The starting design is a 117-residue nanobody that sits against a largely helical face of an acylphosphatase from the Parcubacteria group. Every structure and binding outcome here is a computer prediction, with nothing measured.

Target: MRKRVKIRVFGRVQGVFFRTNAKTLAQELALSGWVRNKPDGSVGIEVEGDVTALSQFFDWCKQGTRYAKVERIESQEIPCEYSKDFCIL

Starting design: QVQLQESGGGLVQPGGSLRLSCAASGSISGINLYGWYRQAPGKQRELVAAITSSGFRVYADSVKGRFTISRDNAKNTVYLQMNSLKPEDTAVYYCTALDLYYGRRYWGQGTQVTVSS

Backbone model:
């Protein structure tokens, strides 16, 4: 089952390799979408693929990298775009 | 530091089977994902299969239904069972491990698989 999810990650999450590792994991899980830093200091993500792979990706977002401190995550299902790549914006 | 040692490659006839093993040692408690990549002559290295620490499995379309990735946590070993082998499966197969906490990917030395009559 394919879904697309919009995720917003709050905390000390910029400048901590969050986007680089998100891209690496998404590619290994065959997920598509994008990740970017937001002006308010959060990280914005759209990620699409198999619902089980999305669950693995979301669980990683809760933990983040060695240098990150994830304080809060928001998520919302959105319509699929059937994109093929995962990019850092 | 993580060390990966592959074994189980060899020469096999089309339709045959092989089982690759990858023994992991070192600082492996933080590994998020193990996987197998392959590289055929003149081609780019490509993902074959991956398995997460929670047991979620991913397969390339070209191997679905023929290959099975698995792991034995007691032995810290990852396996690739390859059935119904075809000449196009001929490649060097590499074990990989991904540590997203430190942003590090580890590779084995590779094991040759040759499918030829």
């Amino acid at each position: 089952m394919r879904k697309r999810v919009k995720i917003r990650v709050f905390g000390r999450v910029q400048g901590v390799f969050f986007r680089t590792n998100a891209k690496t994991l998404a590619q290994e899980l065959a997920l598509s979408g994008w990740v970017r830093n937001k002006p308010d200091g959060s990280v914005g993500i759209e990620v699409e693929g198999d619902v089980t792979a999305l669950s693995q990706f979301f669980d990683w977002c809760k933990q983040g990298t060695r240098y990150a401190k994830v304080e809060r995550i928001e998520s919302q299902e959105i319509p699929c775009e059937y994109s093929k790549d995962f990019c850092i914006l | 530091q993580v060390q990966l040692q592959e074994s189980g490659g060899g020469l096999v006839q089309p339709g045959g089977s092989l089982r690759l093993s990858c023994a992991a040692s070192g600082s492996i408690s933080g590994i998020n994902l193990y996987g197998w990549y392959r590289q055929a002559p003149g081609k780019q290295r490509e993902l074959v299969a991956a398995i997460t620490s929670s047991g979620f499995r991913v397969y390339a379309d070209s191997v679905k239904g023929r290959f099975t990735i698995s792991r034995d946590n007691a032995k810290n070993t990852v396996y690739l069972q390859m059935n119904s082998l075809k000449p196009e499966d001929t490649a060097v197969y590499y074990c990989t491990a991904l540590d997203l906490y430190y942003g590090r990917r580890y590779w084995g030395q590779g094991t040759q698989v040759t499918v030829s009559s």

Numbering runs sequentially along each chain, not by an antibody scheme. The binder's Leu33 (CDR1), Tyr37 (framework), and Leu98 and Arg105 (CDR3) surround target Glu28. CDR2 lies over target Leu29 and Gln56, while CDR3 also reaches target Trp60 and the loop carrying Arg66.

## Design 1

L98F enlarges a leucine resting on target Thr24 and Glu28. Y101S removes a ring lying against target Thr65 and Arg66. Against the start, the pair likely loses on binding. No reliable pose emerges; crowding at 98 or lost packing at 101 could be responsible.

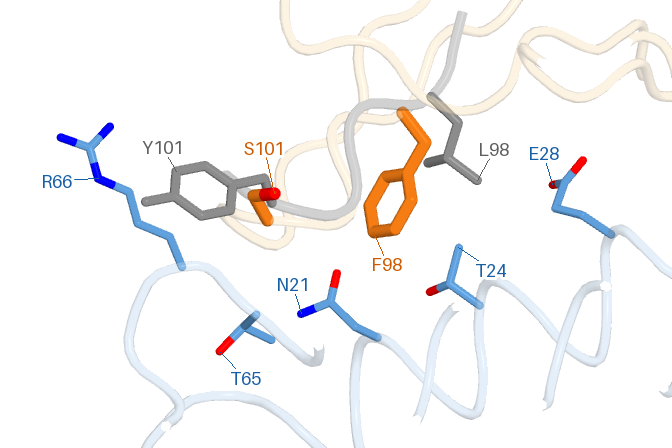
L98F and Y101S near target Thr24, Glu28 and Arg66, with old side chains gray, new ones orange and target residues blue. In every panel, a dashed line is a polar contact in that particular model; the text counts only contacts that most of the models share.

## Design 2

F56I replaces the CDR2 ring covering target Leu29, Thr52, Ala53 and Gln56, and Y101I replaces the ring beside target Arg66. Per the model, this probably lowers affinity. The placement is uncertain, but branched isoleucine may be a poor substitute for a flat aromatic face.

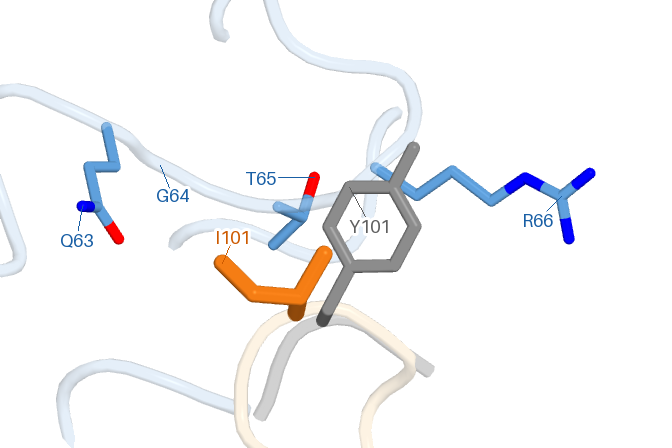
Y101I beside target Thr65 and Arg66.

## Design 3

L33V shortens the leucine touching target Glu28, and F56D puts an acid where the ring meets target Leu29. The predicted result is a loss of binding relative to the start. New contacts are unresolved, though burying a charge against leucine would plausibly be costly.

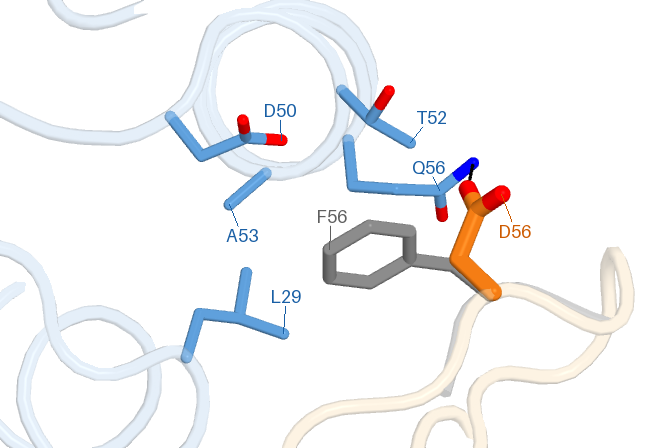
F56D among target Leu29, Asp50, Thr52 and Ala53.

## Design 4

L100W enlarges the leucine nestled among target Asn21, Thr24, Leu25 and Trp60. R105K changes the salt-bridge partner of target Glu28. This variant is predicted to be a far weaker binder, and it has no dependable pose. Tryptophan may not fit, and lysine keeps the charge without arginine's hydrogen-bonding geometry.

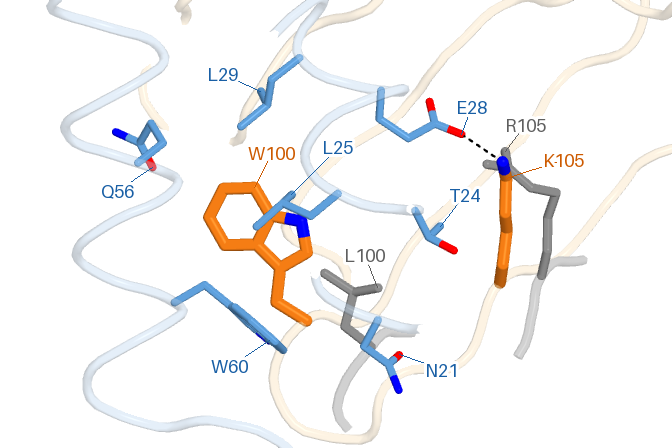
L100W and R105K near target Leu25, Glu28 and Trp60.

## Design 5

L33K puts a positive charge where leucine touches target Glu28, and V58I extends the CDR2 valine on target Leu29. Against the start, the pair likely loses heavily on binding. Without a trustworthy pose the cause stays open, but a nearby opposite charge evidently guarantees no gain.

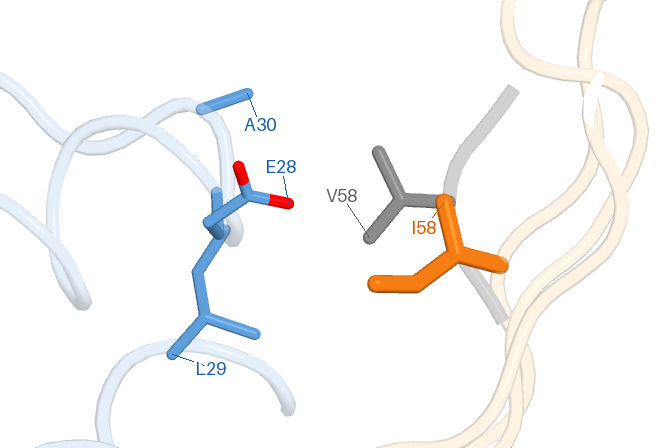
V58I beside target Glu28, Leu29 and Ala30.

## Design 6

L33Y and R105H alter two partners of target Glu28, one a packing contact and the other a salt bridge. The model expects much lower affinity and settles on no clear arrangement. Histidine, shorter and mostly neutral, probably cannot keep the bridge, and tyrosine may crowd the site.

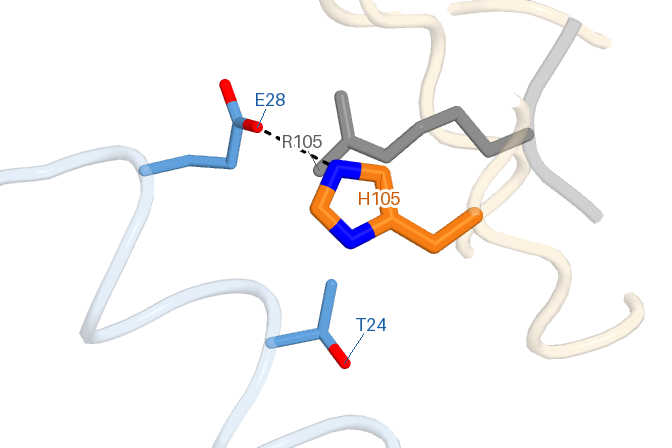
R105H near target Thr24 and Glu28.

## Design 7

F56L and L100F swap side chains between the binder positions facing target Leu29 and Trp60. The computed result is a loss of binding relative to the start. The geometry is uncertain, but since both positions stay hydrophobic, shape seems to matter.

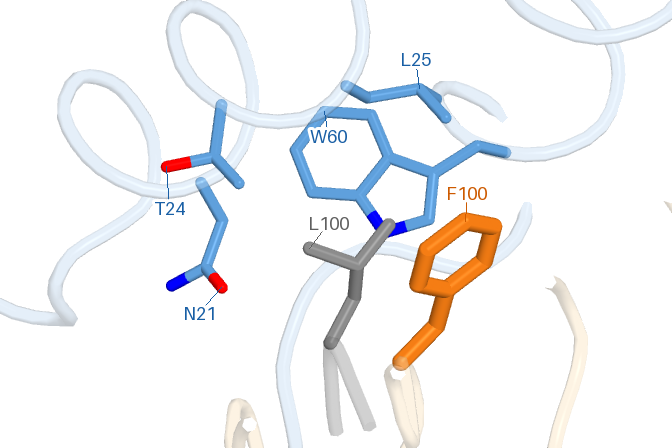
L100F among target Asn21, Thr24, Leu25 and Trp60.

## Design 8

F56V and L100V shrink the same two residues, which cover target Leu29 and Trp60 respectively. The variant is modelled as a far weaker binder. No firm pose is available, but valine may be too short to fill one or both sites.

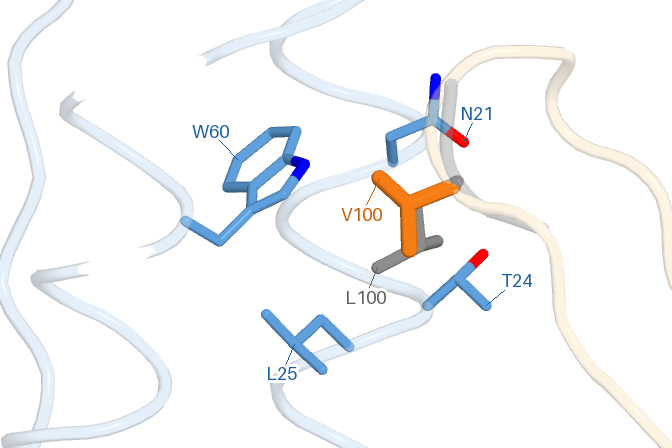
L100V, laid onto the earlier design's pose, near target Leu25 and Trp60.

## Design 9

T52A removes a CDR2 hydroxyl that hydrogen-bonds to target Gln56. G103S adds one in CDR3, where glycine only grazes target Asn21. Against the start, the pair likely wins on binding, and both replacements carry forward.

Binder Ala52 now rests against Gln56, and Ser103 hydrogen-bonds to Asn21. Elsewhere, binder Asn32 gains a backbone hydrogen bond to Gln56, while Leu33 and Val58 reach target Leu29 and Ala30 respectively. The new serine bond, a closer seating of CDR2, or both may account for the gain.

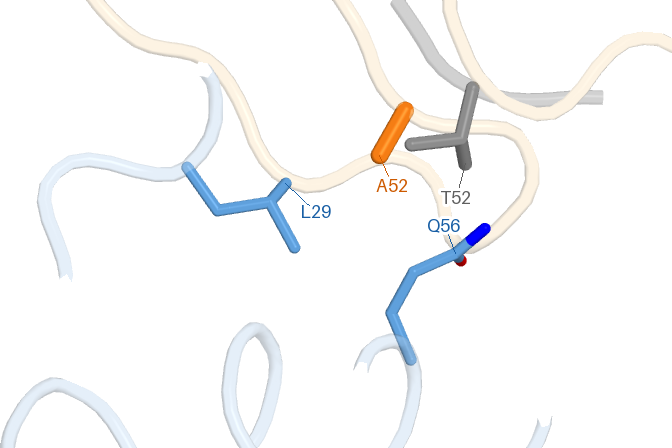
T52A beside target Leu29 and Gln56.

## Design 10

S54G strips the side chain from a CDR2 serine that has both side-chain and backbone hydrogen bonds with target Gln56. R104A trims a CDR3 arginine with no lasting target contact. Per the model, this probably boosts affinity, making it the best design so far.

Binder Gly54 keeps the backbone bond, and Ala104 stays out of steady contact. Binder Asn32 and Ser53 lose their bonds to Gln56, and Leu33 leaves target Leu29. These contacts do not explain the gain.

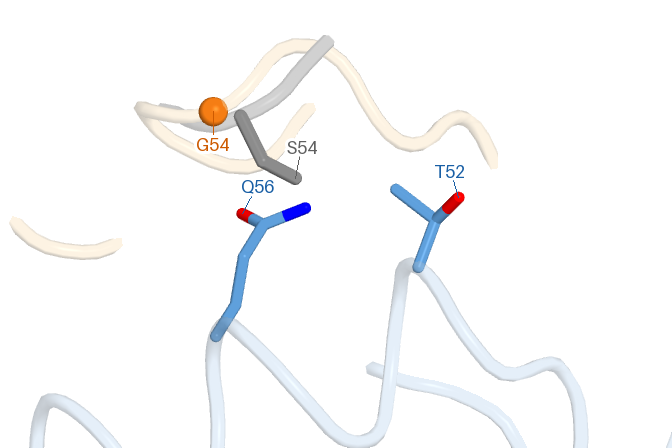
S54G near target Thr52 and Gln56.

## Design 11

L33N makes the residue lying on target Glu28 polar. G54Y adds a ring at the glycine that shares a backbone hydrogen bond with target Gln56. The predicted result is a loss of binding relative to the best design so far.

Binder Asn33 hydrogen-bonds to Glu28, but Tyr54 loses the backbone bond and merely brushes Gln56. The new bond may not repay the lost packing and backbone contact.

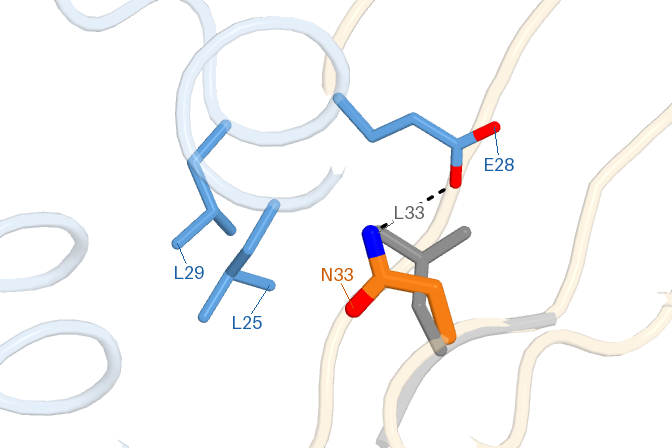
L33N beside target Leu25, Glu28 and Leu29.

## Design 12

F56Y adds a hydroxyl to the ring that now covers target Leu29, Asp50, Thr52 and Ala53. R57I replaces its CDR2 neighbour, which has no consistent target contact. The variant is predicted to be a stronger binder, and both replacements are kept.

Binder Tyr56 covers the same patch, Ile57 stays off the target, and Tyr37 adds packing against target Glu28. Tyrosine may suit the patch's polar rim, or isoleucine may steady CDR2; their effects cannot be separated.

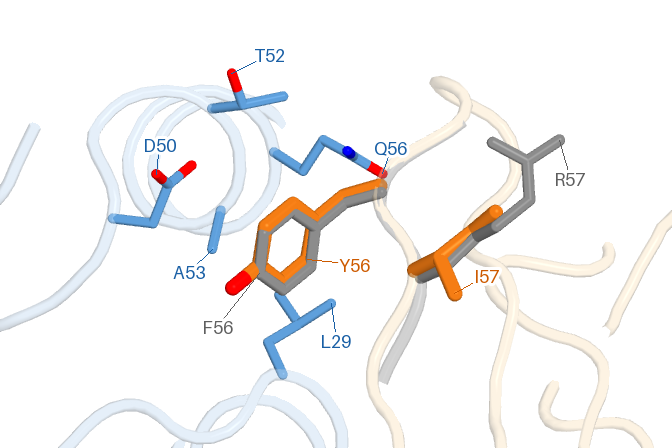
F56Y and R57I with target Leu29, Asp50, Thr52 and Ala53.

## Design 13

L98D replaces the leucine on target Thr24 and Glu28, and S103D replaces the serine bonded to target Asn21. Against the best design so far, the pair likely loses by a wide margin. No credible pose results. Repulsion between binder Asp98 and target Glu28 is one plausible cause.

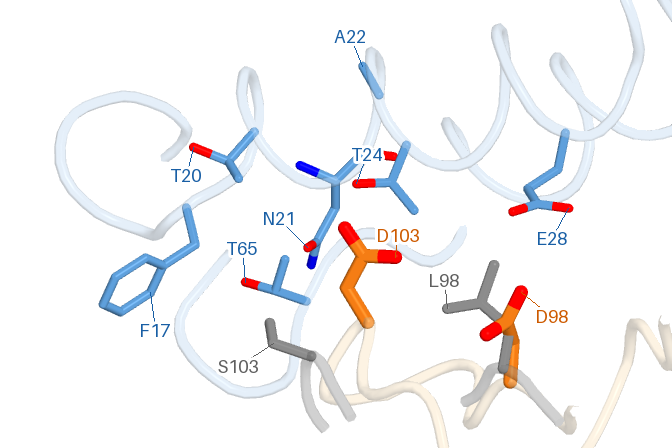
L98D and S103D, laid onto the earlier design's pose, near target Asn21, Thr24 and Glu28.

## Design 14

A52T and S103G restore two starting residues. Binder Ala52 lightly touches target Leu29 and Gln56, while Ser103 bonds to target Asn21. Per the model, the reversal probably lowers affinity sharply.

Binder Thr52 regains its bond to Gln56 and Tyr56 gains one to target Asp50, but Gly103 barely reaches Asn21 and Gly54 loses its backbone bond to Gln56. This agrees with design 9 and suggests that the placement of hydrogen bonds matters more than their number.

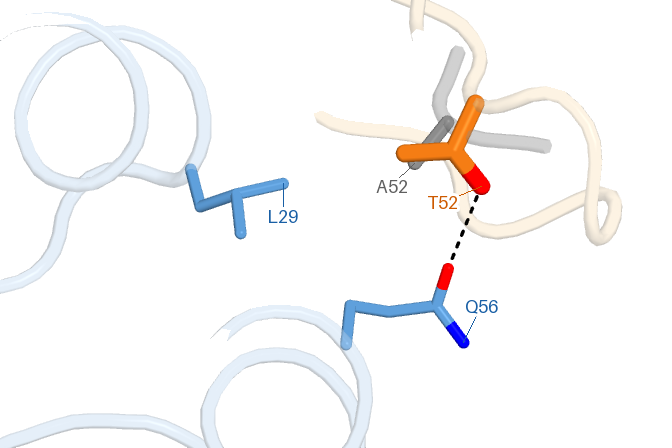
A52T beside target Leu29 and Gln56.

## Design 15

Y56G deletes the ring over target Leu29, and R105I removes the charge paired with target Glu28. The computed result is a large loss of binding relative to the best design so far. The pose is undetermined, but neither new residue could plausibly reproduce the old contact.

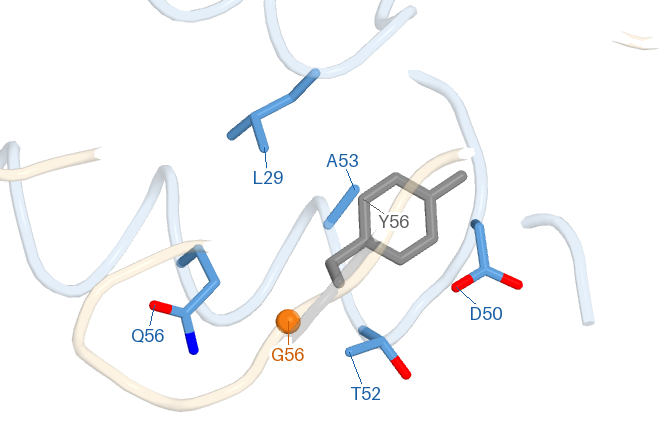
Y56G among target Leu29, Asp50, Thr52 and Ala53.

## Design 16

Y56I replaces that same ring, and Y101D replaces the tyrosine lying along target Gln63, Thr65 and Arg66. The variant is expected to be a far weaker binder. Its contacts cannot be read with confidence, though lost aromatic packing is a reasonable guess at the cause.

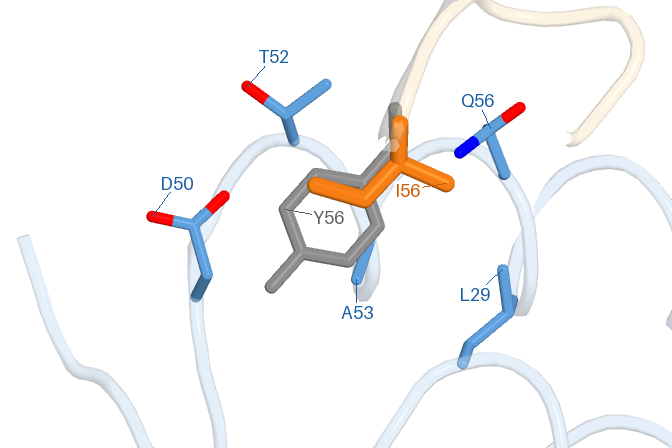
Y56I among target Leu29, Asp50, Thr52 and Ala53.

## The final design

Design 12 is the best overall, carrying T52A, S54G, F56Y, R57I, G103S and R104A. It is predicted to bind far better than the start, with moderate confidence in the modelled interface.

Final sequence: QVQLQESGGGLVQPGGSLRLSCAASGSISGINLYGWYRQAPGKQRELVAAIASGGYIVYADSVKGRFTISRDNAKNTVYLQMNSLKPEDTAVYYCTALDLYYSARYWGQGTQVTVSS

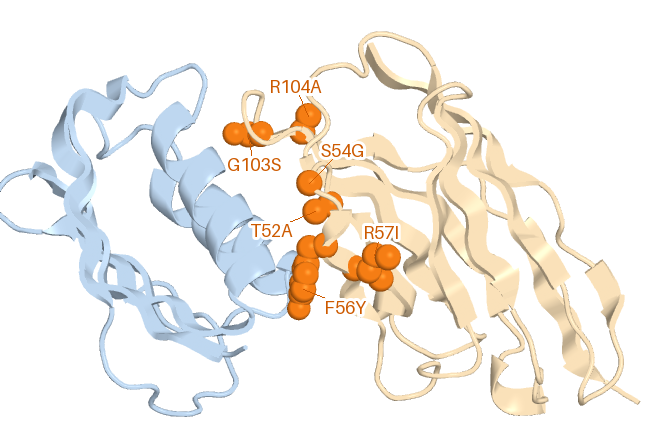
The final complex, with the target pale blue, the binder pale orange and side chains that differ from the start as orange spheres.

## What this target wants

The predictions favor a binder that surrounds target Glu28 with Arg105's salt bridge, Tyr37's hydrogen bond, and leucines at 33 and 98. They favor an aromatic ring at binder position 56 and valine at 58 over target Leu29, leucine at 100 against target Leu25 and Trp60, and Tyr101 and Tyr102 on target Arg66, with Tyr101 also pairing backbone to backbone.

Around this core, they favor small residues: binder Ala52 and Gly54 near target Gln56, and Ser103 bonding to target Asn21. Replacing the binder's noncontacting arginines at 57 and 104 also accompanies predicted gains.

The disfavored designs remove the rings at 56 or 101, resize Leu100, replace Leu33 or Arg105, or bring acids into the interface. Because every replacement comes with a partner, these single-position preferences remain inferences.